# Substitutions in a minibinder for the sorting nexin-30 BAR domain

The target is the BAR domain of sorting nexin-30 from Danio rerio.

Target sequence: KLRGRPVEFAAMGEYLDMFTQKLGTIDRIAQRIIKEQTEFLMELREYGPVYSSWSSFEEDLHEPLEGVSGCVSNCSSALEELTEDMSEDFLPVLREYVLYIESMKNVLKKRDQVQAEYETKLEAVVFREDKKTPMPTDVEKCQDRVECFNADLKADWDRWQNNKRQDFRQLLTGMADKNIQYYEKCLAAWESLIPLLQDKQDAKGE

Starting binder sequence: MSQFQKNLDKIEEAIEEGAKSGSIDETASFALDKVKELAEEANAKVTGPAQMRDLRRYFEIFKQMRAVKSAHRHGKITDEEALKRLREVVKSFR

The two are predicted to dock like this:
Amino acid sequence: KLRGRPVEFAAMGEYLDMFTQKLGTIDRIAQRIIKEQTEFLMELREYGPVYSSWSSFEEDLHEPLEGVSGCVSNCSSALEELTEDMSEDFLPVLREYVLYIESMKNVLKKRDQVQAEYETKLEAVVFREDKKTPMPTDVEKCQDRVECFNADLKADWDRWQNNKRQDFRQLLTGMADKNIQYYEKCLAAWESLIPLLQDKQDAKGE
Amino acid sequence: MSQFQKNLDKIEEAIEEGAKSGSIDETASFALDKVKELAEEANAKVTGPAQMRDLRRYFEIFKQMRAVKSAHRHGKITDEEALKRLREVVKSFR
Repeated sequence: KLRGRPVEFAAMGEYLDMFTQKLGTIDRIAQRIIKEQTEFLMELREYGPVYSSWSSFEEDLHEPLEGVSGCVSNCSSALEELTEDMSEDFLPVLREYVLYIESMKNVLKKRDQVQAEYETKLEAVVFREDKKTPMPTDVEKCQDRVECFNADLKADWDRWQNNKRQDFRQLLTGMADKNIQYYEKCLAAWESLIPLLQDKQDAKGE
Repeated sequence: MSQFQKNLDKIEEAIEEGAKSGSIDETASFALDKVKELAEEANAKVTGPAQMRDLRRYFEIFKQMRAVKSAHRHGKITDEEALKRLREVVKSFR
């Protein structure tokens, strides 16, 4: 006798469950990525200085070895920046969306409660065999409440979906750009190193 | 005065408490943590779509304060400008 959740709102619930799961999985994996990048950064910070220390004992290799140390240092700085941007500019957005989705799920549950209250009150009146009893004002108020609730929820859903699409396009583009900057800085560092490793005799055609 | 407006006072208090550290990173973090706490409290009290309006406002505050924190971290604004902007975010929602 009580109706189940309407298809439109059931679809909202299914989407919110799926989206929460995807955001949670991305967050967990991204945290592991950050951890691995931080450990790699710590190794690079030990690795580079060894070359600079070694260079102090060399004459012909002094410049090449300082070059390696500088290259590693530049890559380390680029990796640190990428890692920090991921931790500070990417992950918090996911967590904020999870919080908002939690609220939307609660609103959806409240919608179901309001509808069930109306349907229960309506059924109690309809089941009475005395059809001369007028429809109670509180039943009409519950119906109005359901209708307003549903309309407001649909409007909020549409607004949220539009904002979400825009927000995630911006978020993912930002992370792609930051990754590109990282690779470009590393590429530039290694490219600058290559001439320092070449024998000056060969470079001059001697 | 709405509960949302009263809660803006709490966010301002978090900004001023964080500012005592002299660190914009800590100041923004204190403010963002307070916004999160208030958003979670609002979420626990949701009885319908009207309460979602306040949550949307907290989300916008998150976005603007995160943008200030990011701009400062990347060296685009000074400590003084960052603190000014954090305060202005709260004022803009009054």

Every structure and outcome here is a computed prediction rather than a laboratory measurement.

## P49I

Would P49I tighten or loosen the starting design's predicted grip on the target?

Result: Neither, likely, so the starting design remains the running best. Binder P49, in helix 3, rests against target V107, F149 and D152. Isoleucine keeps F149 and D152 and trades V107 for L153, while the binder's M52 and R66 lose their packing against target M104 and P92, respectively. Either nonpolar side chain seems to serve on this partly hydrophobic patch.

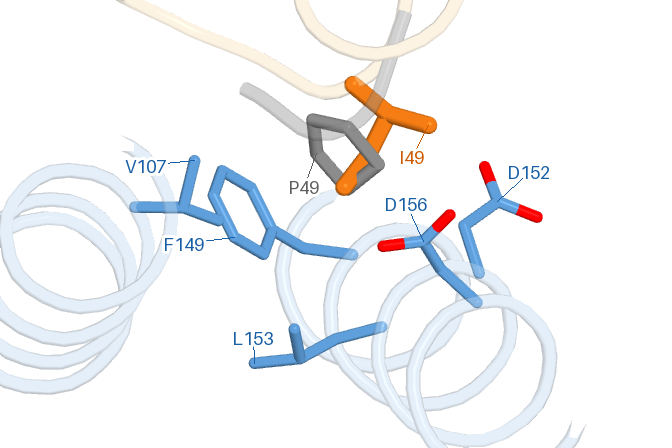
P49I beside target V107, F149, D152, L153 and D156, with the old side chain gray, the new one orange and the target's residues blue. Each close-up shows one of several predicted models, with close polar atoms joined by dashes; the text goes by what most predictions agree on, which may be fewer bonds.

## F62R

Can you say whether F62R raises predicted binding?

Result: It does, and F62R is carried forward. In helix 3, binder F62 lies against target E96 but cannot balance its negative charge. Arginine preserves the packing and adds a salt bridge to E96, which probably explains the gain. Next door, binder K63 also picks up a hydrogen bond to target Q170.

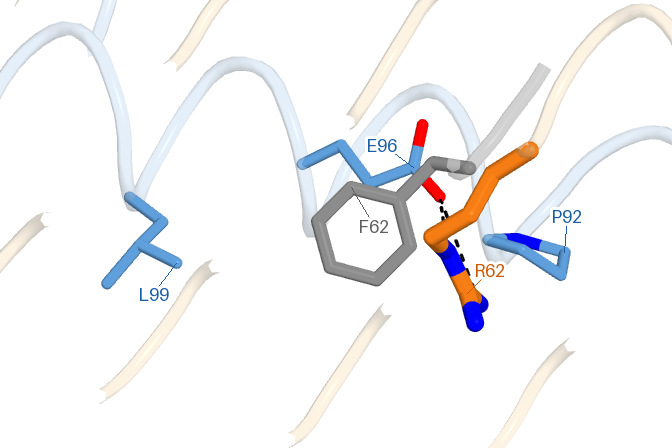
F62R with target P92, E96 and L99.

## K69L

Is the K69L variant a predicted improvement over the running best for binding the target?

Result: No, it's a step backward, and K69 stays. This helix 3 lysine forms a salt bridge with target E88, whereas leucine finds no lasting partner. Binder H74 also loses its hydrogen bond to target D85. The likely cost is weaker engagement with this acidic stretch of the target.

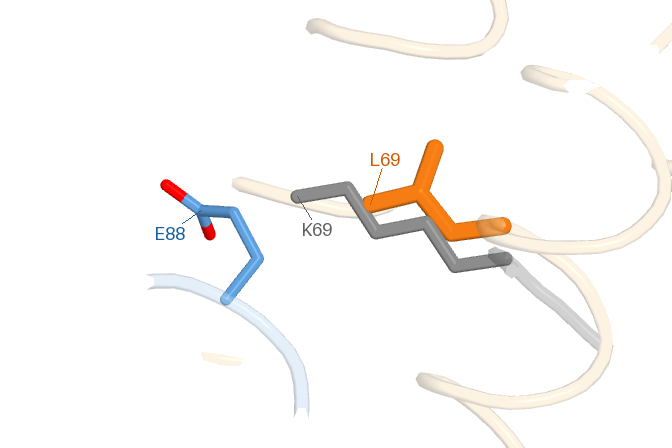
K69L beside target E88.

## F59Y

Hypothetically, would F59Y make this binder worse at binding the target or better?

Result: Probably worse, by prediction, so it is set aside. Binder F59, in helix 3, lies against target E96 and L99. Tyrosine keeps E96 but shifts from L99 to Y100, and binder N43 also parts from target L99. The added hydroxyl may sit poorly where the side chain's main job is packing.

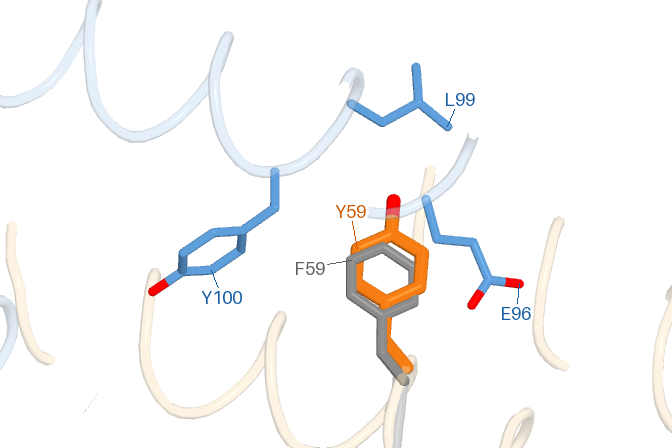
F59Y among target E96, L99 and Y100.

## R53H, F59L and H74K

Would R53H, F59L and H74K together tighten or loosen the modelled grip?

Result: Neither, likely, and the variant is not kept. All three lie in helix 3. Binder H53 removes a positive charge near target R159 but makes no consistent contact, while L59 packs against target E96 and Y100 in place of E96 and L99. Binder H74 had hydrogen bonds to target E81, D85 and K178; lysine instead forms a salt bridge with D85 and brings a like charge near K178. These gains and losses may cancel.

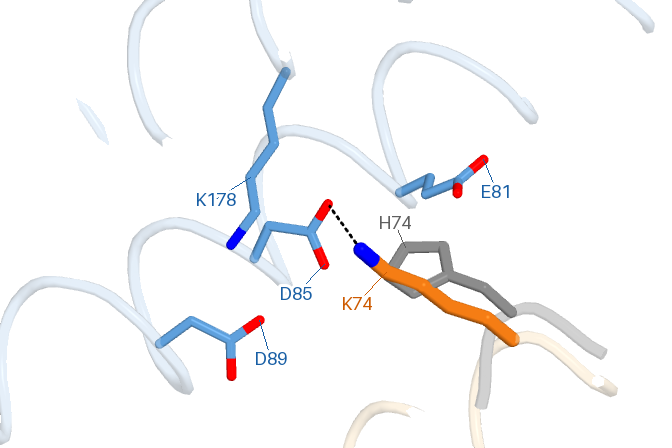
H74K with target E81, D85, D89 and K178.

## N43S, M52W and R73N

Does combining N43S, M52W and R73N raise computed binding?

Result: It doesn't; predicted binding is flat, and the running best stands. In helix 2, binder S43 preserves asparagine's packing against target L99 and hydrogen bonding to S103. In helix 3, the bulky W52 leaves target S103 and V107 and reaches L153, D156, W157 and W160. Binder N73 gives up arginine's salt bridges to target D85 and D89. Broader packing might offset the lost charge pairing, but the effects cannot be separated.

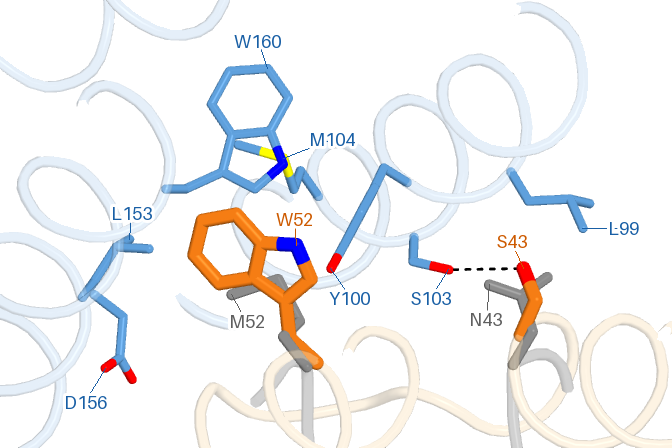
M52W and N43S with target L99, Y100, S103, M104, L153, D156 and W160.

## L55I

Is the L55I variant expected to bind the target better than the running best?

Result: No, it's predicted to be on par and is not adopted. Binder L55, in helix 3, leans on target Y100, while isoleucine, branching closer to the backbone, only grazes Y100 and S103. Elsewhere, binder N43 gains hydrogen bonds to target E102 and the S103 backbone as binder P49 slips off target F149, D152 and L153, apparently an even trade.

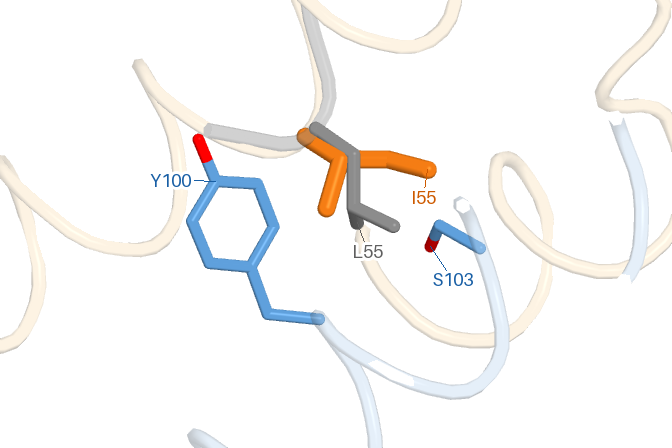
L55I beside target Y100 and S103.

## N43T

Would N43T be expected to make binding worse or better?

Result: Neither better nor worse in the prediction, so N43 stays. Threonine at this helix 2 position loses the hydrogen bond to target S103, but keeps touching L99 and adds packing against E102. That hydrogen bond therefore appears replaceable.

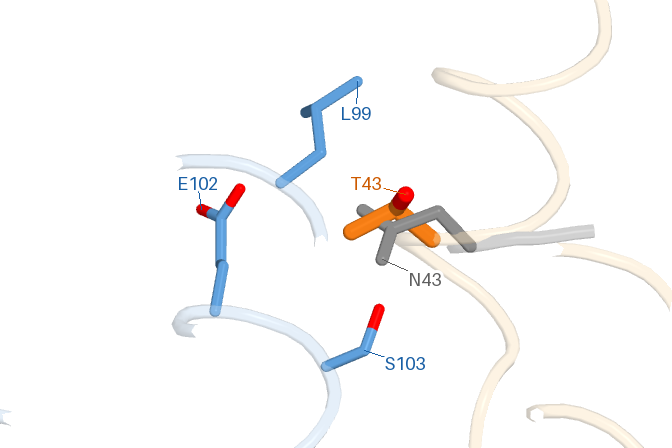
N43T with target L99, E102 and S103.

## N43H, P49V and S70K

Would N43H, P49V and S70K tighten or loosen the predicted hold on the target?

Result: Neither, likely, and none is carried forward. Binder H43 still hydrogen bonds to target S103, while V49 retains target D152, L153 and D156 but loses V107 and F149. In helix 3, S70K gives up a hydrogen bond to target D89 and puts a positive charge near target K178. Binder R73 moves a salt bridge from target D89 to E88, so rearrangement may absorb the losses.

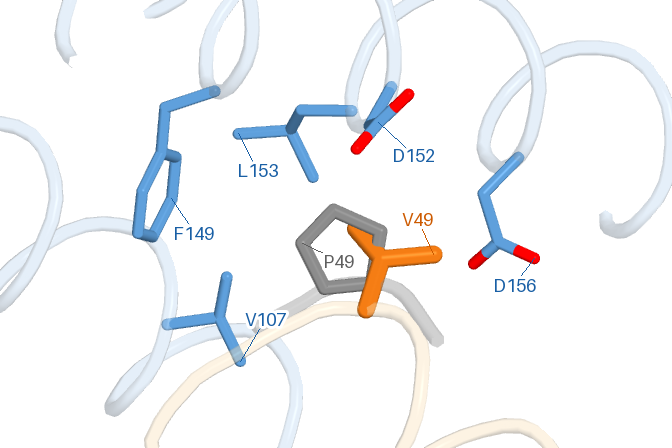
P49V with target V107, F149, D152, L153 and D156.

## K69Y

Can you say whether K69Y raises modelled binding?

Result: It doesn't; modelled binding is flat, and K69 stays. The salt bridge to target E88 disappears, but tyrosine packs against that same glutamate. Since leucine lost contact altogether and fared worse, this suggests that reaching E88 matters more than carrying a charge.

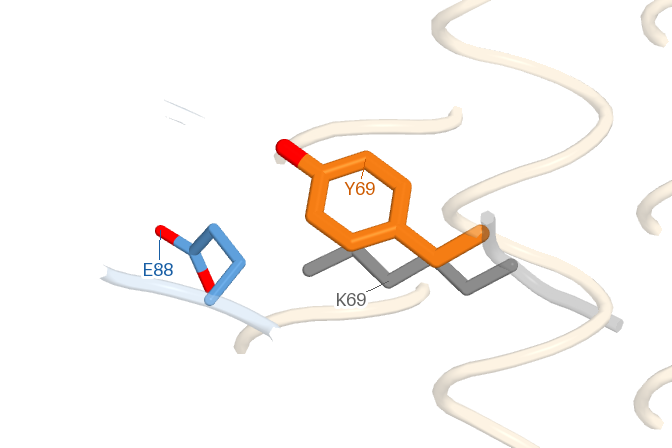
K69Y beside target E88.

## V46I, M52L and K69R

Is the variant with V46I, M52L and K69R a predicted improvement over the running best?

Result: No, it's on par, and the running best is unchanged. In the binder's loop, V46 rests on target S103, whereas isoleucine only brushes S103 and V107. Binder L52 keeps methionine's partners and adds target D156. Binder R69 forms salt bridges with target E88 and D89, while R73 switches its own from target D85 and D89 to E84 and E88. A level result for the group may hide opposing effects.

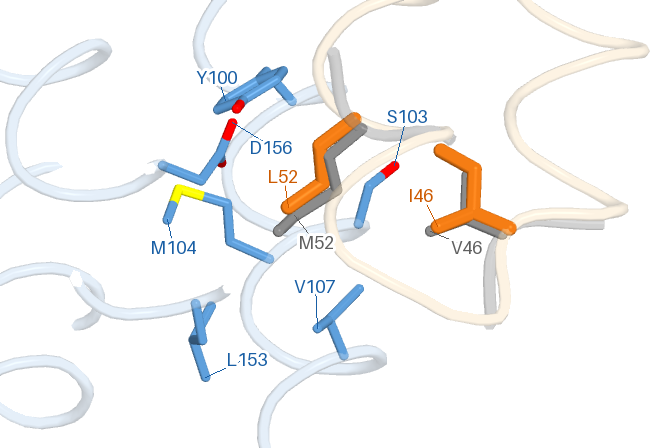
M52L and V46I with target Y100, S103, M104, V107, L153 and D156.

## R56Q

Hypothetically, would R56Q make this binder worse at binding or better?

Result: Worse, as computed, so R56 stays. This helix 3 arginine packs against target Y100, hydrogen bonds to it and forms a salt bridge with target D156. The shorter, neutral glutamine keeps only the packing. The lost polar interactions seem to outweigh any relief from removing a positive charge near target R159.

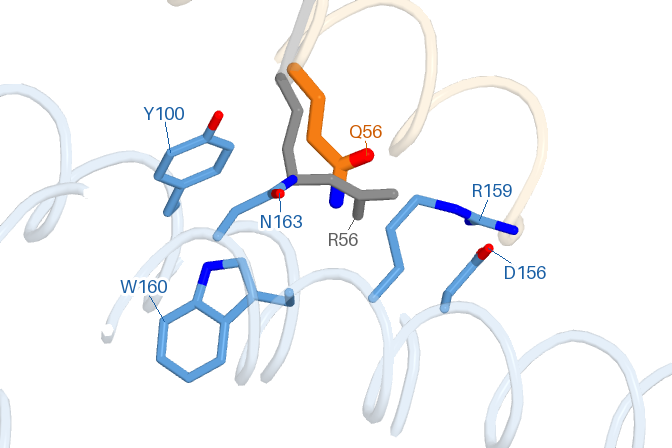
R56Q among target Y100, D156, R159, W160 and N163.

## R66Y

Would R66Y tighten or loosen the computed grip on the target?

Result: Loosen it, by a large predicted margin, and R66 stays. In helix 3, binder R66 lies against target P92 and forms a salt bridge with E96. Tyrosine abandons both for packing against target E88 and D89, and binder M52 loses touch with target Y100 and V107. The arginine probably anchors the helix in a way that a neutral ring cannot.

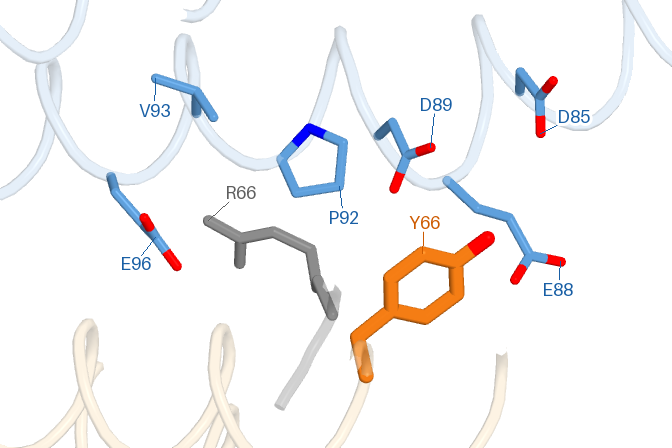
R66Y with target D85, E88, D89, P92, V93 and E96.

## V46W, L55W and F59H

Do V46W, L55W and F59H together raise predicted binding?

Result: They don't; they lower it sharply in the prediction, and none is kept. Binder W46 still meets target S103, and W55 adds target L99 to Y100. Binder H59 leaves target E96 and L99 to pack against Y97 and hydrogen bond to D167. Meanwhile, binder R62 loses its salt bridge to target E96, and M52 its contact with target Y100. Added bulk and polarity may unseat helix 3, though no single substitution can be blamed.

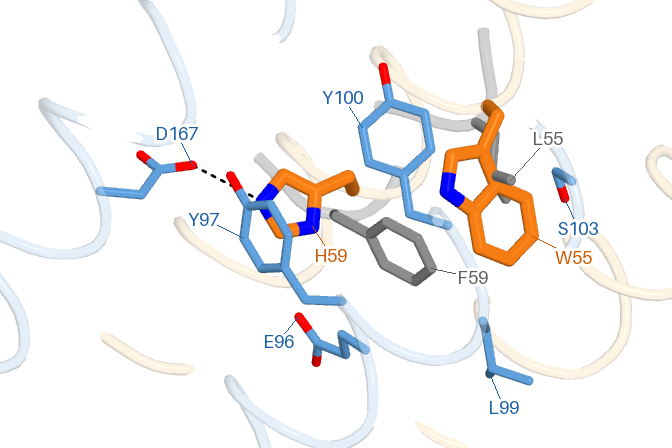
F59H and L55W with target E96, Y97, L99, Y100, S103 and D167.

## M52L

Is M52L alone a predicted improvement over the running best for binding the target?

Result: Yes, an improvement, and it joins F62R in the running best. Leucine touches the same target residues as methionine, namely Y100, S103, M104 and V107, so the contacts do not explain the gain. Perhaps the less flexible leucine settles more readily on this largely hydrophobic surface. Its benefit may have been masked earlier by V46I, K69R or both.

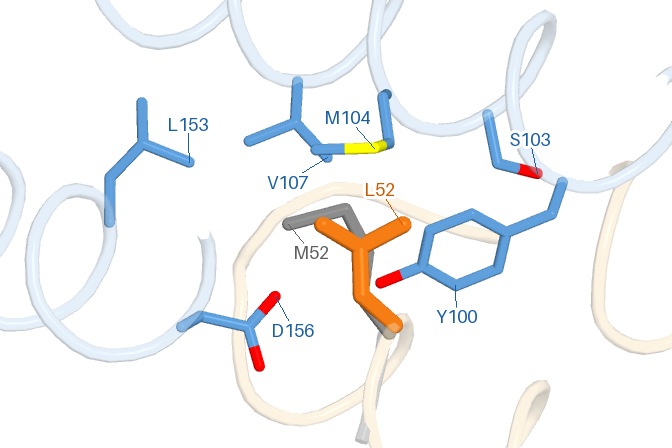
M52L with target Y100, S103, M104, V107, L153 and D156.

## G48S, L55I and F59L

Would G48S, L55I and F59L be expected to make binding worse or better?

Result: Slightly better, by prediction, and all three are carried forward. In the binder's loop, S48 only skims target V107 and F149, as glycine did. Binder I55 keeps target Y100, and L59 keeps target E96 and Y100 while releasing L99. Binder N43 gains a hydrogen bond to the backbone of target S103, and P49 gains contact with target V107. A subtle reseating could explain the gain, which belongs to the group as a whole.

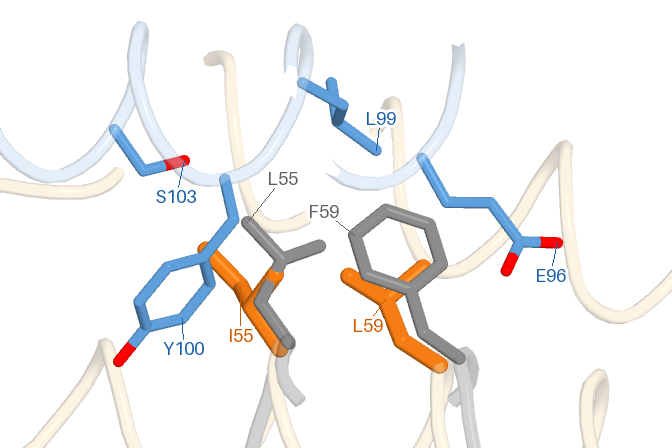
F59L and L55I with target E96, L99, Y100 and S103.

## A39I

Would A39I tighten or loosen the modelled grip on the target?

Result: Loosen it, in the prediction, so A39 stays. This helix 2 alanine scarcely reaches target L99, while isoleucine packs against it. Binder N43, however, loses its own packing there, and its hydrogen bond to the target backbone moves from S103 to L99. The larger side chain may be crowding a well-placed neighbor.

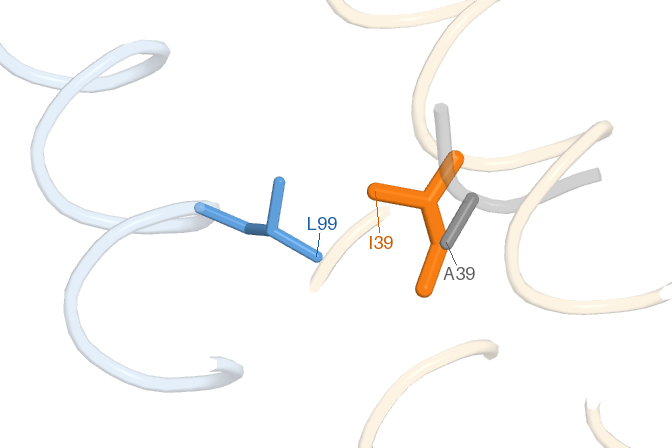
A39I beside target L99.

## What this target wants from a binder

The best design overall carries G48S, M52L, L55I, F59L and F62R. It is predicted to bind far better than the start, and its interface is modelled with confidence.

Final binder sequence: MSQFQKNLDKIEEAIEEGAKSGSIDETASFALDKVKELAEEANAKVTSPAQLRDIRRYLEIRKQMRAVKSAHRHGKITDEEALKRLREVVKSFR

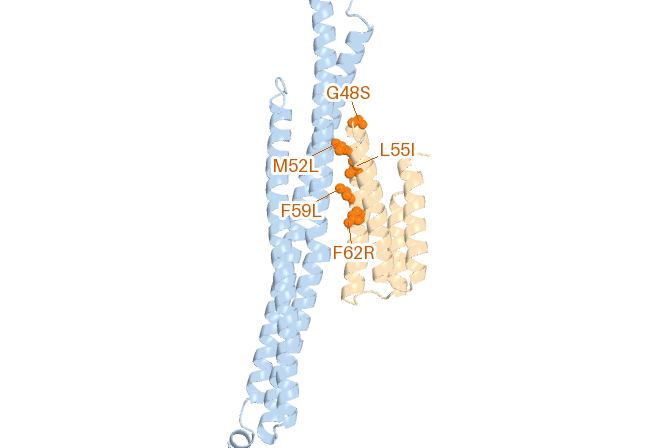
The whole final complex, with the target pale blue, the binder pale orange and the side chains that differ from the start as orange spheres.

The predictions favor a helix 3 that meets the target's acidic residues with long, positive side chains. The clearest cases are binder R62 and R66 at target E96, and binder R56 at target D156. Binder position 69 appears to need a side chain that reaches target E88, as lysine and tyrosine both do. In the final model, binder K63 also pairs with target D167, and binder S70, R73 and H74 engage the region of target D85 and D89, although none of these is tested alone.

Around target Y100, M104 and V107, the predictions favor moderate nonpolar side chains: leucine at binder position 52 and, less certainly, isoleucine at 55 and leucine at 59. Binder positions 43 and 49 tolerate several alternatives. The choices they disfavor are glutamine at 56, tyrosine at 66, leucine at 69, isoleucine's extra bulk at 39, probably tyrosine at 59, and tryptophans at 46 and 55 combined with histidine at 59.